The target is a transcriptional regulator of the ArsR family from Betaproteobacteria.

Target sequence: MHTNLPSHATDAAQVFERAAELFGLLSSPLRLRIVGELCRGELNVGQLQERIGATQSNMSQHLSVLYRAGVVARRRDGAQVHYRISHTGVSAICREVCIDIAIRDGLD

Starting nanobody, numbered sequentially along the chain: EVQLQASGGGLVQAGGSLRLSCAASRSLLSFILMGWYRQAPGKQRELVASITRYGSTFYPDSVKGRFAISRDNAENTVYLQMNSLKPEDTAVYYCNTADNDAKEFWGQGTQVTVSS

Modelled complex:
Amino acid sequence: MHTNLPSHATDAAQVFERAAELFGLLSSPLRLRIVGELCRGELNVGQLQERIGATQSNMSQHLSVLYRAGVVARRRDGAQVHYRISHTGVSAICREVCIDIAIRDGLD
Amino acid sequence: EVQLQASGGGLVQAGGSLRLSCAASRSLLSFILMGWYRQAPGKQRELVASITRYGSTFYPDSVKGRFAISRDNAENTVYLQMNSLKPEDTAVYYCNTADNDAKEFWGQGTQVTVSS
Repeated sequence: MHTNLPSHATDAAQVFERAAELFGLLSSPLRLRIVGELCRGELNVGQLQERIGATQSNMSQHLSVLYRAGVVARRRDGAQVHYRISHTGVSAICREVCIDIAIRDGLD
Repeated sequence: EVQLQASGGGLVQAGGSLRLSCAASRSLLSFILMGWYRQAPGKQRELVASITRYGSTFYPDSVKGRFAISRDNAENTVYLQMNSLKPEDTAVYYCNTADNDAKEFWGQGTQVTVSS
């Protein structure tokens, strides 16, 4: 039995598992749209709903997934909860992929 | 169809411990998130603990350091170890999972009562 010293170093398998988790989280078109909107600034659920057009219930479910997985952070402002990106680089990855698809498919 | 069966609740004195179990009807690896919520009378349901498919955990400050979520993928079971219990932890506890489409599945609640 090896000594359990997970704090010594992250092995390659752990890095790929964490990366796969992140790409899985971004594999939803709705979550990608949420991330895209939040990279412009923090928003509450109503503002996201207005911009994206999803129902409040569906929006809240996807925000909960992003929050529980550490992609977004939240803060309370009075009666409303605001969300912001807390994972560096997530919005850049999403934009690069979406820009590439739009160019190849002639979408702008 | 996903079925979640929560168990392990009961009556315990303050300072005591309980371990909740949640058996799932399909592989835990089919979910991106698993977790526990609780609801006290007259209050909104609140997240207590969450674990991702690959083991990252999250706890709100009210239970951090006292509660621990874990899972056994071979037994398709999620656990919540609750230590140093307080009367304010009294609630119905629900296990929950979410798939990649953010569709949530909920178990029946199990009552936890902490007496002073």

All structures and changes in binding described here are predictions from a computational model, and none has been measured.

The first step changes N to E at position 96, in CDR3 of the binder, where the asparagine forms a hydrogen bond with R68 on a helix of the target. Where this edit is made, the binder's predicted affinity climbs. The glutamate engages the same arginine through a salt bridge. Replacing a neutral amide with a carboxylate adds charge attraction to the hydrogen bonding, which is the likely source of the gain. E96 is carried forward into the parent sequence, the best design so far, on which each new step is built and against which it is judged.

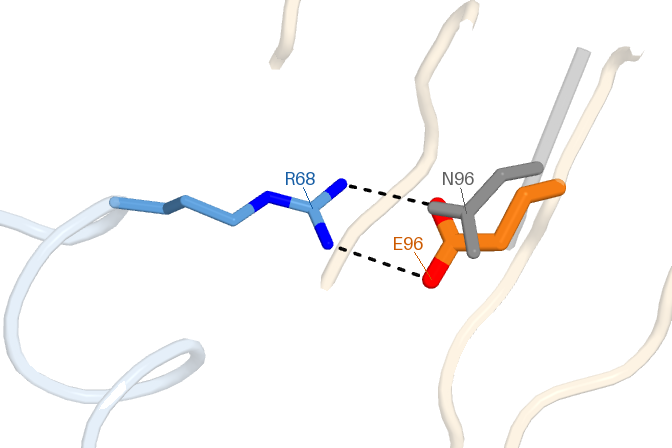
N to E at binder position 96 beside target R68, with the old side chain in gray, the new one in orange and target residues in blue. Throughout, dashed lines are the polar contacts of just the one model drawn; the text follows the consensus of the predictions, so the two can differ.

The next step combines L to W at position 33, in CDR1, with A to S at position 102, in CDR3. The leucine rests against the target's V65 and R68, and the alanine against its Q61 and H62. The binder with these edits should bind far less avidly than the parent sequence. No reliable bound arrangement is found, so there are no new contacts to inspect. Tryptophan may be too bulky for the leucine's place, but this step cannot divide the loss between the edits, and both are discarded.

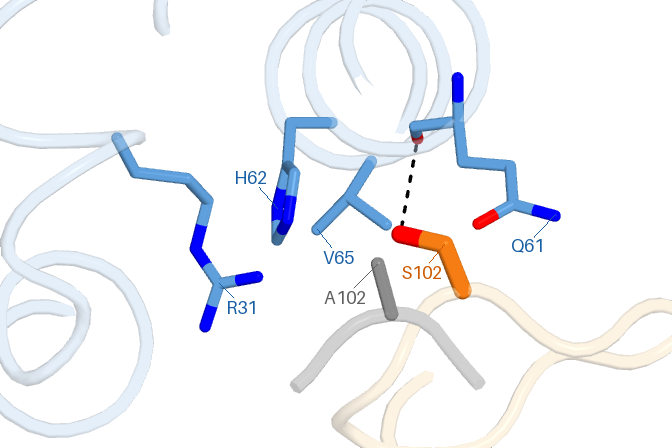
A to S at binder position 102, shown with target R31, Q61, H62 and V65.

Also in CDR1, M is changed to L at position 34, where the methionine only grazes the target's R68. If the binder is edited in this way, it is expected to bind about as strongly as before. The leucine has a hydrogen bond to R68, but through its backbone, which requires no particular side chain. The side chain here probably contributes little to the interface, and the parent sequence keeps M34.

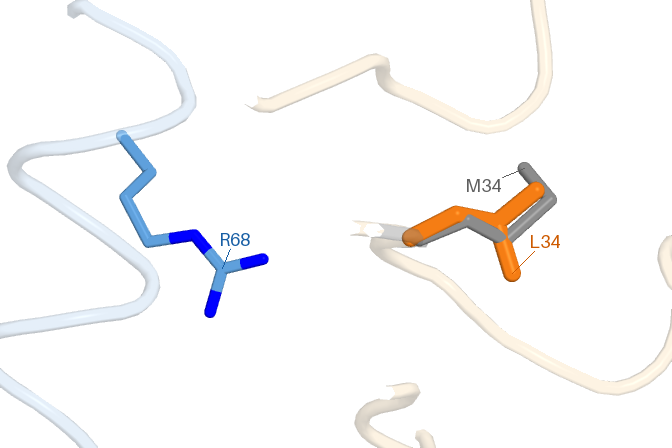
M to L at binder position 34, shown with target R68.

Attention moves to CDR2 with Y to K at position 54. The tyrosine lies against the target's E17 and E21, and its backbone is hydrogen bonded to E21. In the model, this edit renders the binder less sticky toward the target. The lysine retains both the packing and the backbone bond with E21, but it forms no salt bridge with either glutamate and does not touch E17. Elsewhere, the binder's N100 loses its hydrogen bond to the target's S27. The long, flexible side chain may shift the binder slightly while gaining nothing from its charge. The edit is not retained.

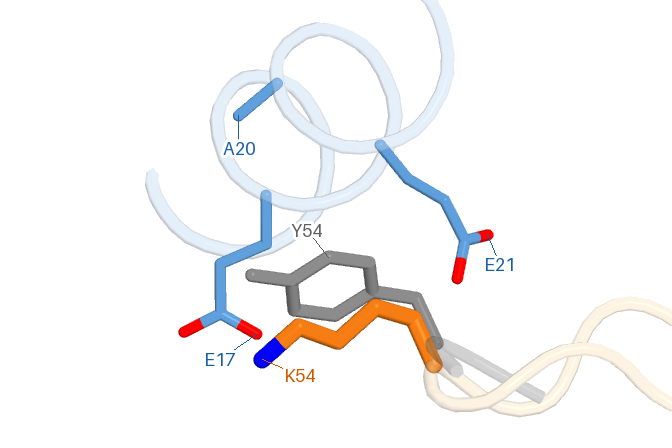
Y to K at binder position 54, shown with target E17, A20 and E21.

The same tyrosine, with its contacts to the target's E17 and E21, is next changed by Y to F at position 54. Where this edit is made, computed affinity is essentially preserved. The phenylalanine sits against the target's A20 and E21, without the backbone hydrogen bond. Neither the tyrosine hydroxyl nor the contact with E17 appears to be needed, perhaps because the ring finds comparable packing nearby. Y54 stays in the parent sequence.

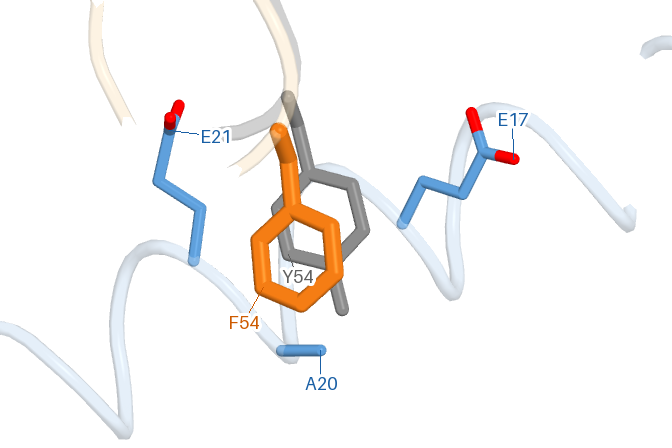
Y to F at binder position 54, shown with target E17, A20 and E21.

The following step introduces a negative charge, M to D at position 34, in place of the methionine that brushes the target's R68. The binder with this edit should bind about as avidly as the parent sequence. The aspartate makes only marginal contact with R68 and forms no salt bridge. An acid near an arginine is evidently not enough, presumably because the charged groups must also face one another. The methionine is kept.

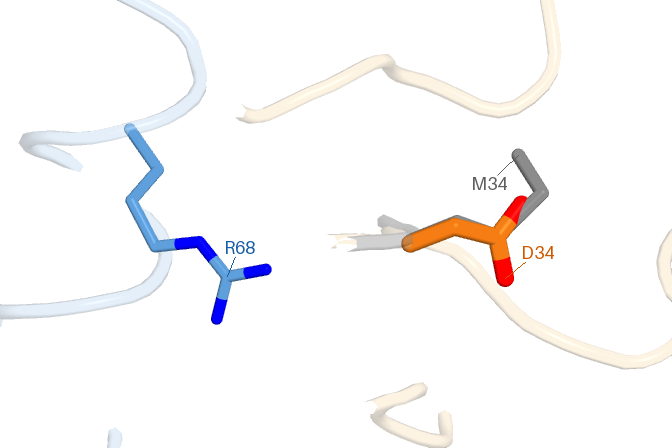
M to D at binder position 34, shown with target R68.

One residue earlier, L is changed to Y at position 33, replacing the leucine that leans on the target's V65 and R68. If the binder carries this edit, it is predicted to bind much less strongly. The model cannot place it on the target with any certainty. A branched aliphatic side chain suits a valine and the hydrocarbon stem of an arginine, whereas a long, rigid ring with a polar tip probably does not fit between them. This also suggests that the tryptophan could have been sufficient to cause the earlier loss. L33 remains.

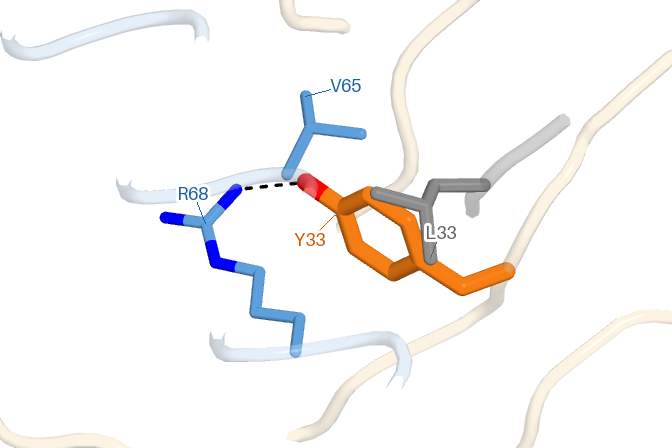
L to Y at binder position 33, shown with target V65 and R68.

The next edit is Y to S at position 54, removing the ring that rests on the target's E17 and E21 from a residue whose backbone bonds to E21. This renders the modelled binder stickier toward the target. The serine keeps the backbone bond, adds a side-chain hydrogen bond to E21 and lies against the target's R18. The binder's N100 also gains a hydrogen bond to the backbone of the target's G24. A hydroxyl held close to the main chain seems to serve E21 better than a ring or a long lysine does, and it may let the whole binder settle more favorably. S54 joins E96 in the parent sequence.

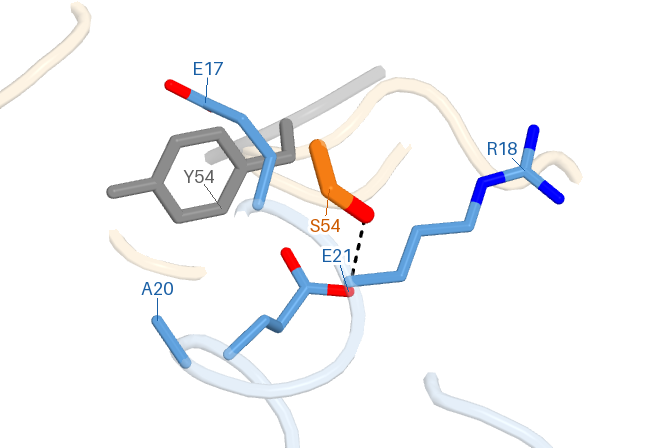
Y to S at binder position 54, shown with target E17, R18, A20 and E21.

A paired step follows: F to M at position 58, in CDR2, and A to V at position 98, in CDR3. The phenylalanine sits against the target's Y67, while the alanine has no persistent contact with the target. Where these edits are made, predicted affinity rises. The methionine reaches both Y67 and R68, and the valine lightly touches the target's V65 and R68. A flexible nonpolar chain may follow this surface more closely than a ring, and the valine may fill a little empty space, but the gain can be assigned only to the pair. Both M58 and V98 are carried forward.

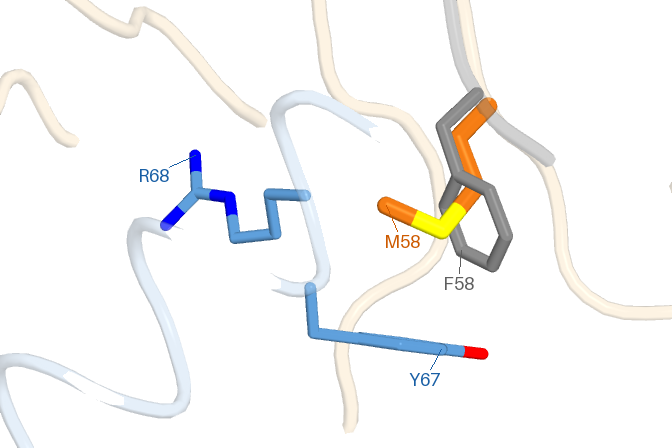
F to M at binder position 58, shown with target Y67 and R68.

The next step pairs G to D at position 35, in CDR1, with M to D at position 58. The glycine is at the fringe of contact with the target's R68, and the methionine covers its Y67 and R68. The binder with these edits should bind far less avidly than the parent sequence, and it yields no dependable complex. Despite the nearby positive charge, an aspartate could crowd the space left by the glycine, or give up the nonpolar packing of the methionine. Either or both may be responsible, and neither edit is kept.

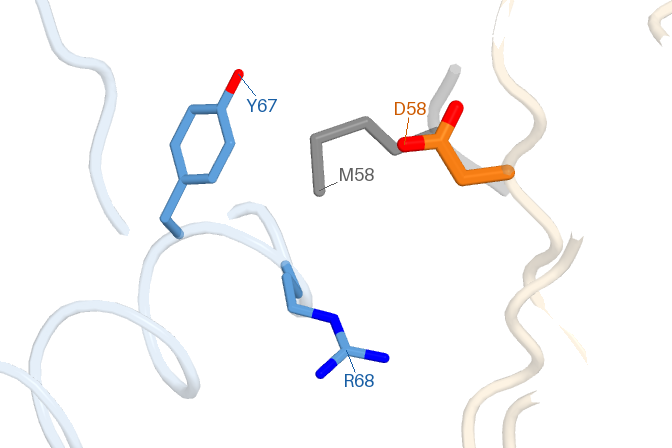
M to D at binder position 58, shown with target Y67 and R68.

Aspartate is then tried alone, as L to D at position 33, where the leucine contacts the target's V65 and R68. If the binder is edited thus, it is expected to bind much less strongly. Again no credible binding mode emerges. Since aspartate is smaller than leucine, bulk cannot be the only constraint at this position. Burying a carboxylate against a valine is probably costly, and R68 apparently offers no adequate compensation. The leucine is retained.

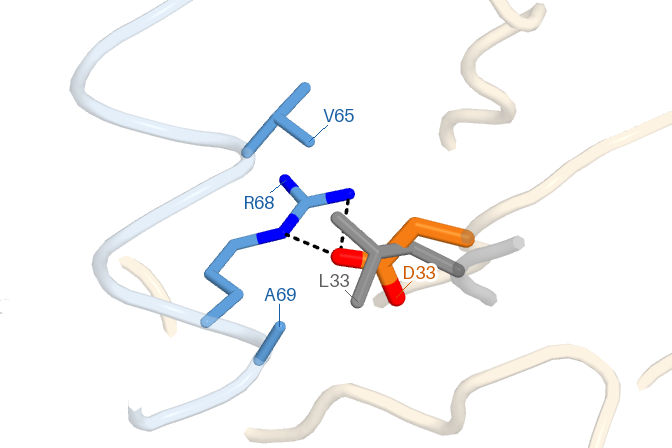
L to D at binder position 33, shown with target V65, R68 and A69.

The same leucine, set against the target's V65 and R68, is next replaced by L to F at position 33. The edit renders the binder far less sticky in the prediction. This time there is a complex to examine. The phenylalanine touches V65 and R68 and extends to the target's A69, but the binder's S50 no longer packs against R68, nor its T52 against A69. The ring appears to make its own contacts by displacing those of CDR2. Taken together, the variants suggest that position 33 needs leucine's size and shape as well as its hydrophobicity, and the parent sequence is unchanged.

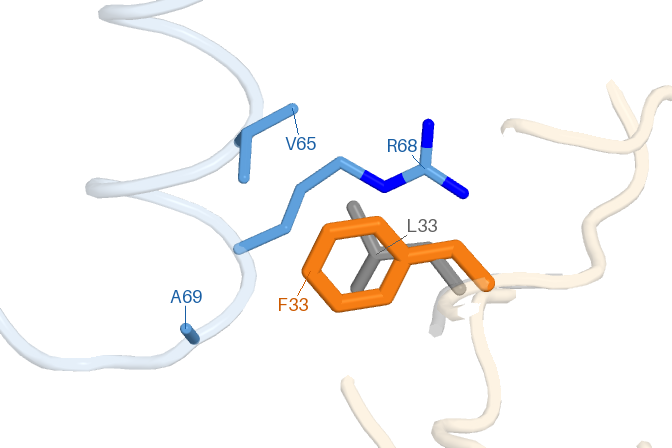
L to F at binder position 33, shown with target V65, R68 and A69.

A further step changes M to E at position 34, where the methionine has only a glancing contact with the target's R68. Where this edit is made, modelled affinity holds roughly steady. Like leucine, the glutamate bonds to R68 through its backbone, and its longer reach relative to aspartate still produces no salt bridge. Such indifference to both size and charge suggests that this side chain points away from the target. M34 stays.

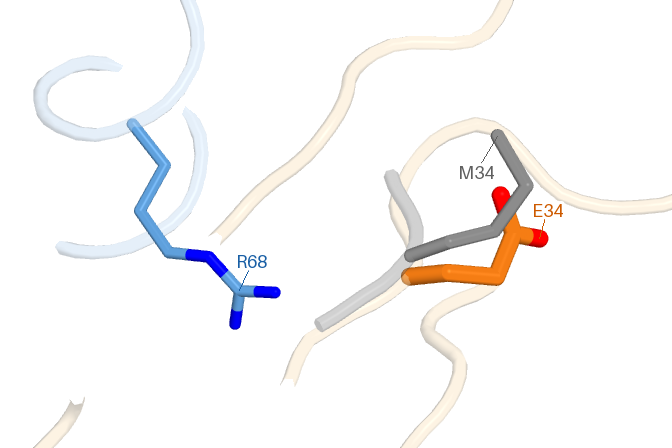
M to E at binder position 34, shown with target R68.

Within CDR2, S to K at position 50 is then combined with S to G at position 54. S50 packs against the target's R68 and hydrogen bonds to it, while S54 touches the target's R18 and bonds to E21 through both backbone and side chain. The binder with these edits should bind much less avidly than the parent sequence. Its position on the target becomes uncertain. Lysine would bring bulk and a like charge up to R68, and glycine would remove the hydroxyl that serves E21. Both are plausible causes, which this step does not separate, and both serines are kept.

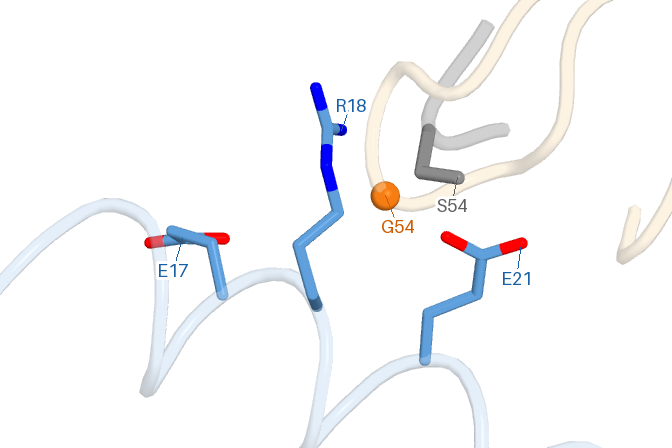
S to G at binder position 54, shown with target E17, R18 and E21.

The next step joins L to Y at position 33 with M to F at position 58, the latter restoring the starting residue. The leucine contacts the target's V65 and R68, and the methionine its Y67 and R68. If the binder takes both edits, it is predicted to bind far less strongly. No trustworthy complex is obtained. Tyrosine at position 33 had the same effect alone in an earlier parent sequence, whereas F58 was compatible with a bound structure, so the tyrosine is the likelier cause. Both edits are dropped.

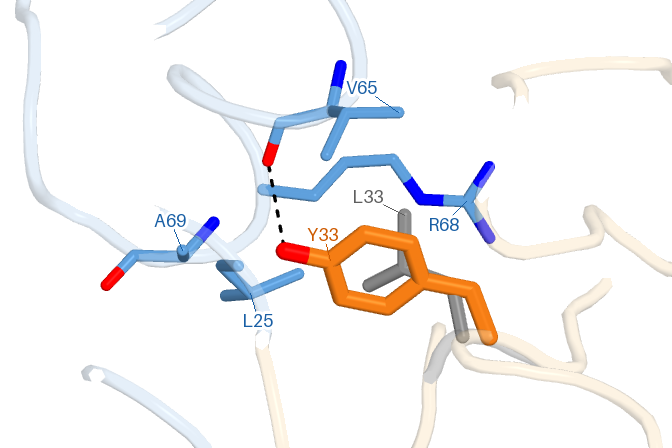
L to Y at binder position 33, shown with target L25, V65, R68 and A69.

Another step makes S to T at position 50, where the serine both packs against and hydrogen bonds to the target's R68. The edit leaves the modelled binder about as sticky as it was. Threonine maintains both interactions, and the binder's framework residue Y37 now also packs against R68. The hydroxyl is probably the useful feature, with the extra methyl group accommodated at no clear benefit. The parent sequence keeps S50.

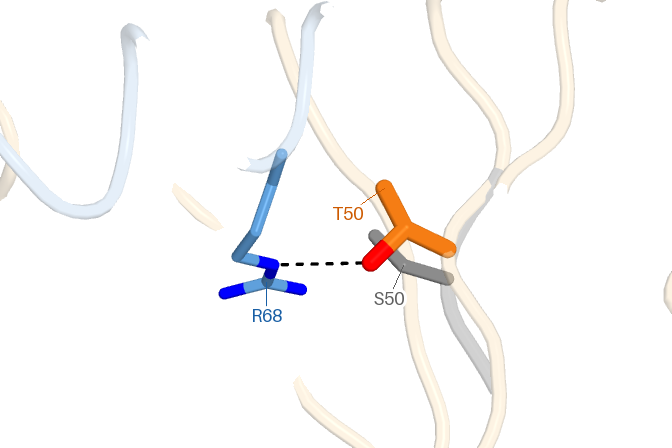
S to T at binder position 50, shown with target R68.

A to S at position 102 is now made by itself, altering the CDR3 alanine that rests on the target's Q61 and H62. Where this edit is made, predicted affinity slips. The serine forms hydrogen bonds with the target's R31 and H62 and still packs against H62, but the contact with Q61 is lost. The new bonds may fail to repay the cost of stripping water from the hydroxyl, although the contacts alone do not settle this. The loss is smaller than when this edit accompanied W33 in an earlier parent sequence, which is consistent with the tryptophan doing much of that damage. A102 is retained.

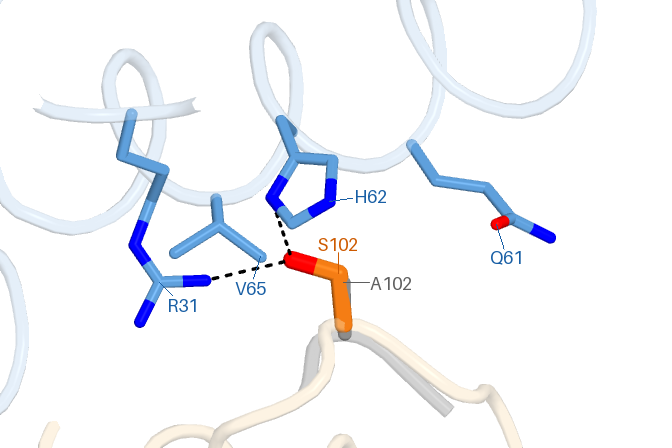
A to S at binder position 102, shown with target R31, Q61, H62 and V65.

Back in CDR1, G is changed to Q at position 35, where the glycine scarcely meets the target's R68. The binder with this edit should bind far less avidly than the parent sequence, and the model finds no convincing way to seat it. The step that placed aspartate here ended similarly, though with a second edit present. Glycine probably matters for the room it leaves beside R68, or for the local backbone shape it permits, so slight contact need not mean that a position is free to vary. The edit is discarded.

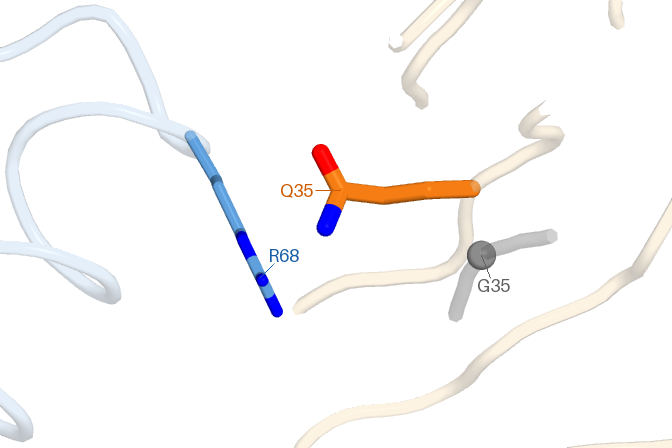
G to Q at binder position 35, shown with target R68.

The best design overall therefore carries N to E at position 96, Y to S at position 54, F to M at position 58 and A to V at position 98. It is predicted to bind far more strongly than the starting nanobody, and its interface is modelled with confidence.

Final sequence: EVQLQASGGGLVQAGGSLRLSCAASRSLLSFILMGWYRQAPGKQRELVASITRSGSTMYPDSVKGRFAISRDNAENTVYLQMNSLKPEDTAVYYCETVDNDAKEFWGQGTQVTVSS

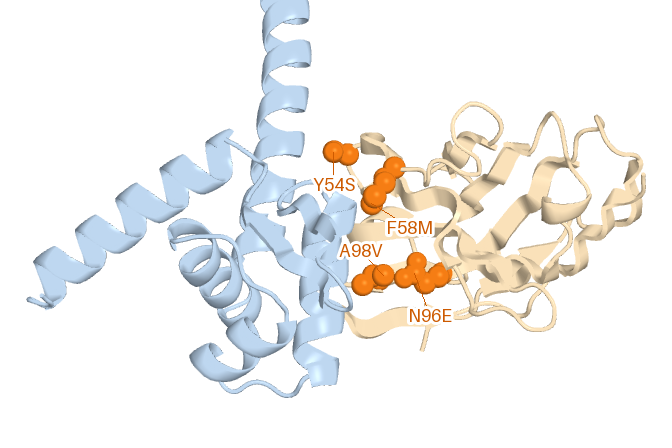
The whole final complex, with the target in pale blue, the binder in pale orange and the side chains that differ from the start as orange spheres.

The predictions favor a binder organized around the target's R68. On the binder, this means a glutamate at position 96 for the salt bridge, a small hydroxyl residue such as serine or threonine at position 50, and support from the framework residues Y37 and L47. The neighboring V65 and Y67 of the target are best met with nonpolar side chains: I32, a leucine specifically at position 33, and M58, which is favored in combination with V98. The target's E21 is served by hydrogen bonds from the binder's T52, the backbone of R53 and a short serine at position 54. In CDR3, N100 bonds to the target's G24, S27 and R31, while alanine is preferred to serine at position 102, against the target's Q61 and H62.

The predictions disfavor aromatic rings or aspartate at binder position 33, lysine at position 54 and the addition of a side chain at position 35. Lysine at position 50, glycine at position 54 and aspartate at position 58 are suspect, though each was tried only alongside another edit. Position 34 tolerates varied side chains without predicted gain. Throughout, a complementary charge is favored only where it can reach its partner without disturbing the close packing around it.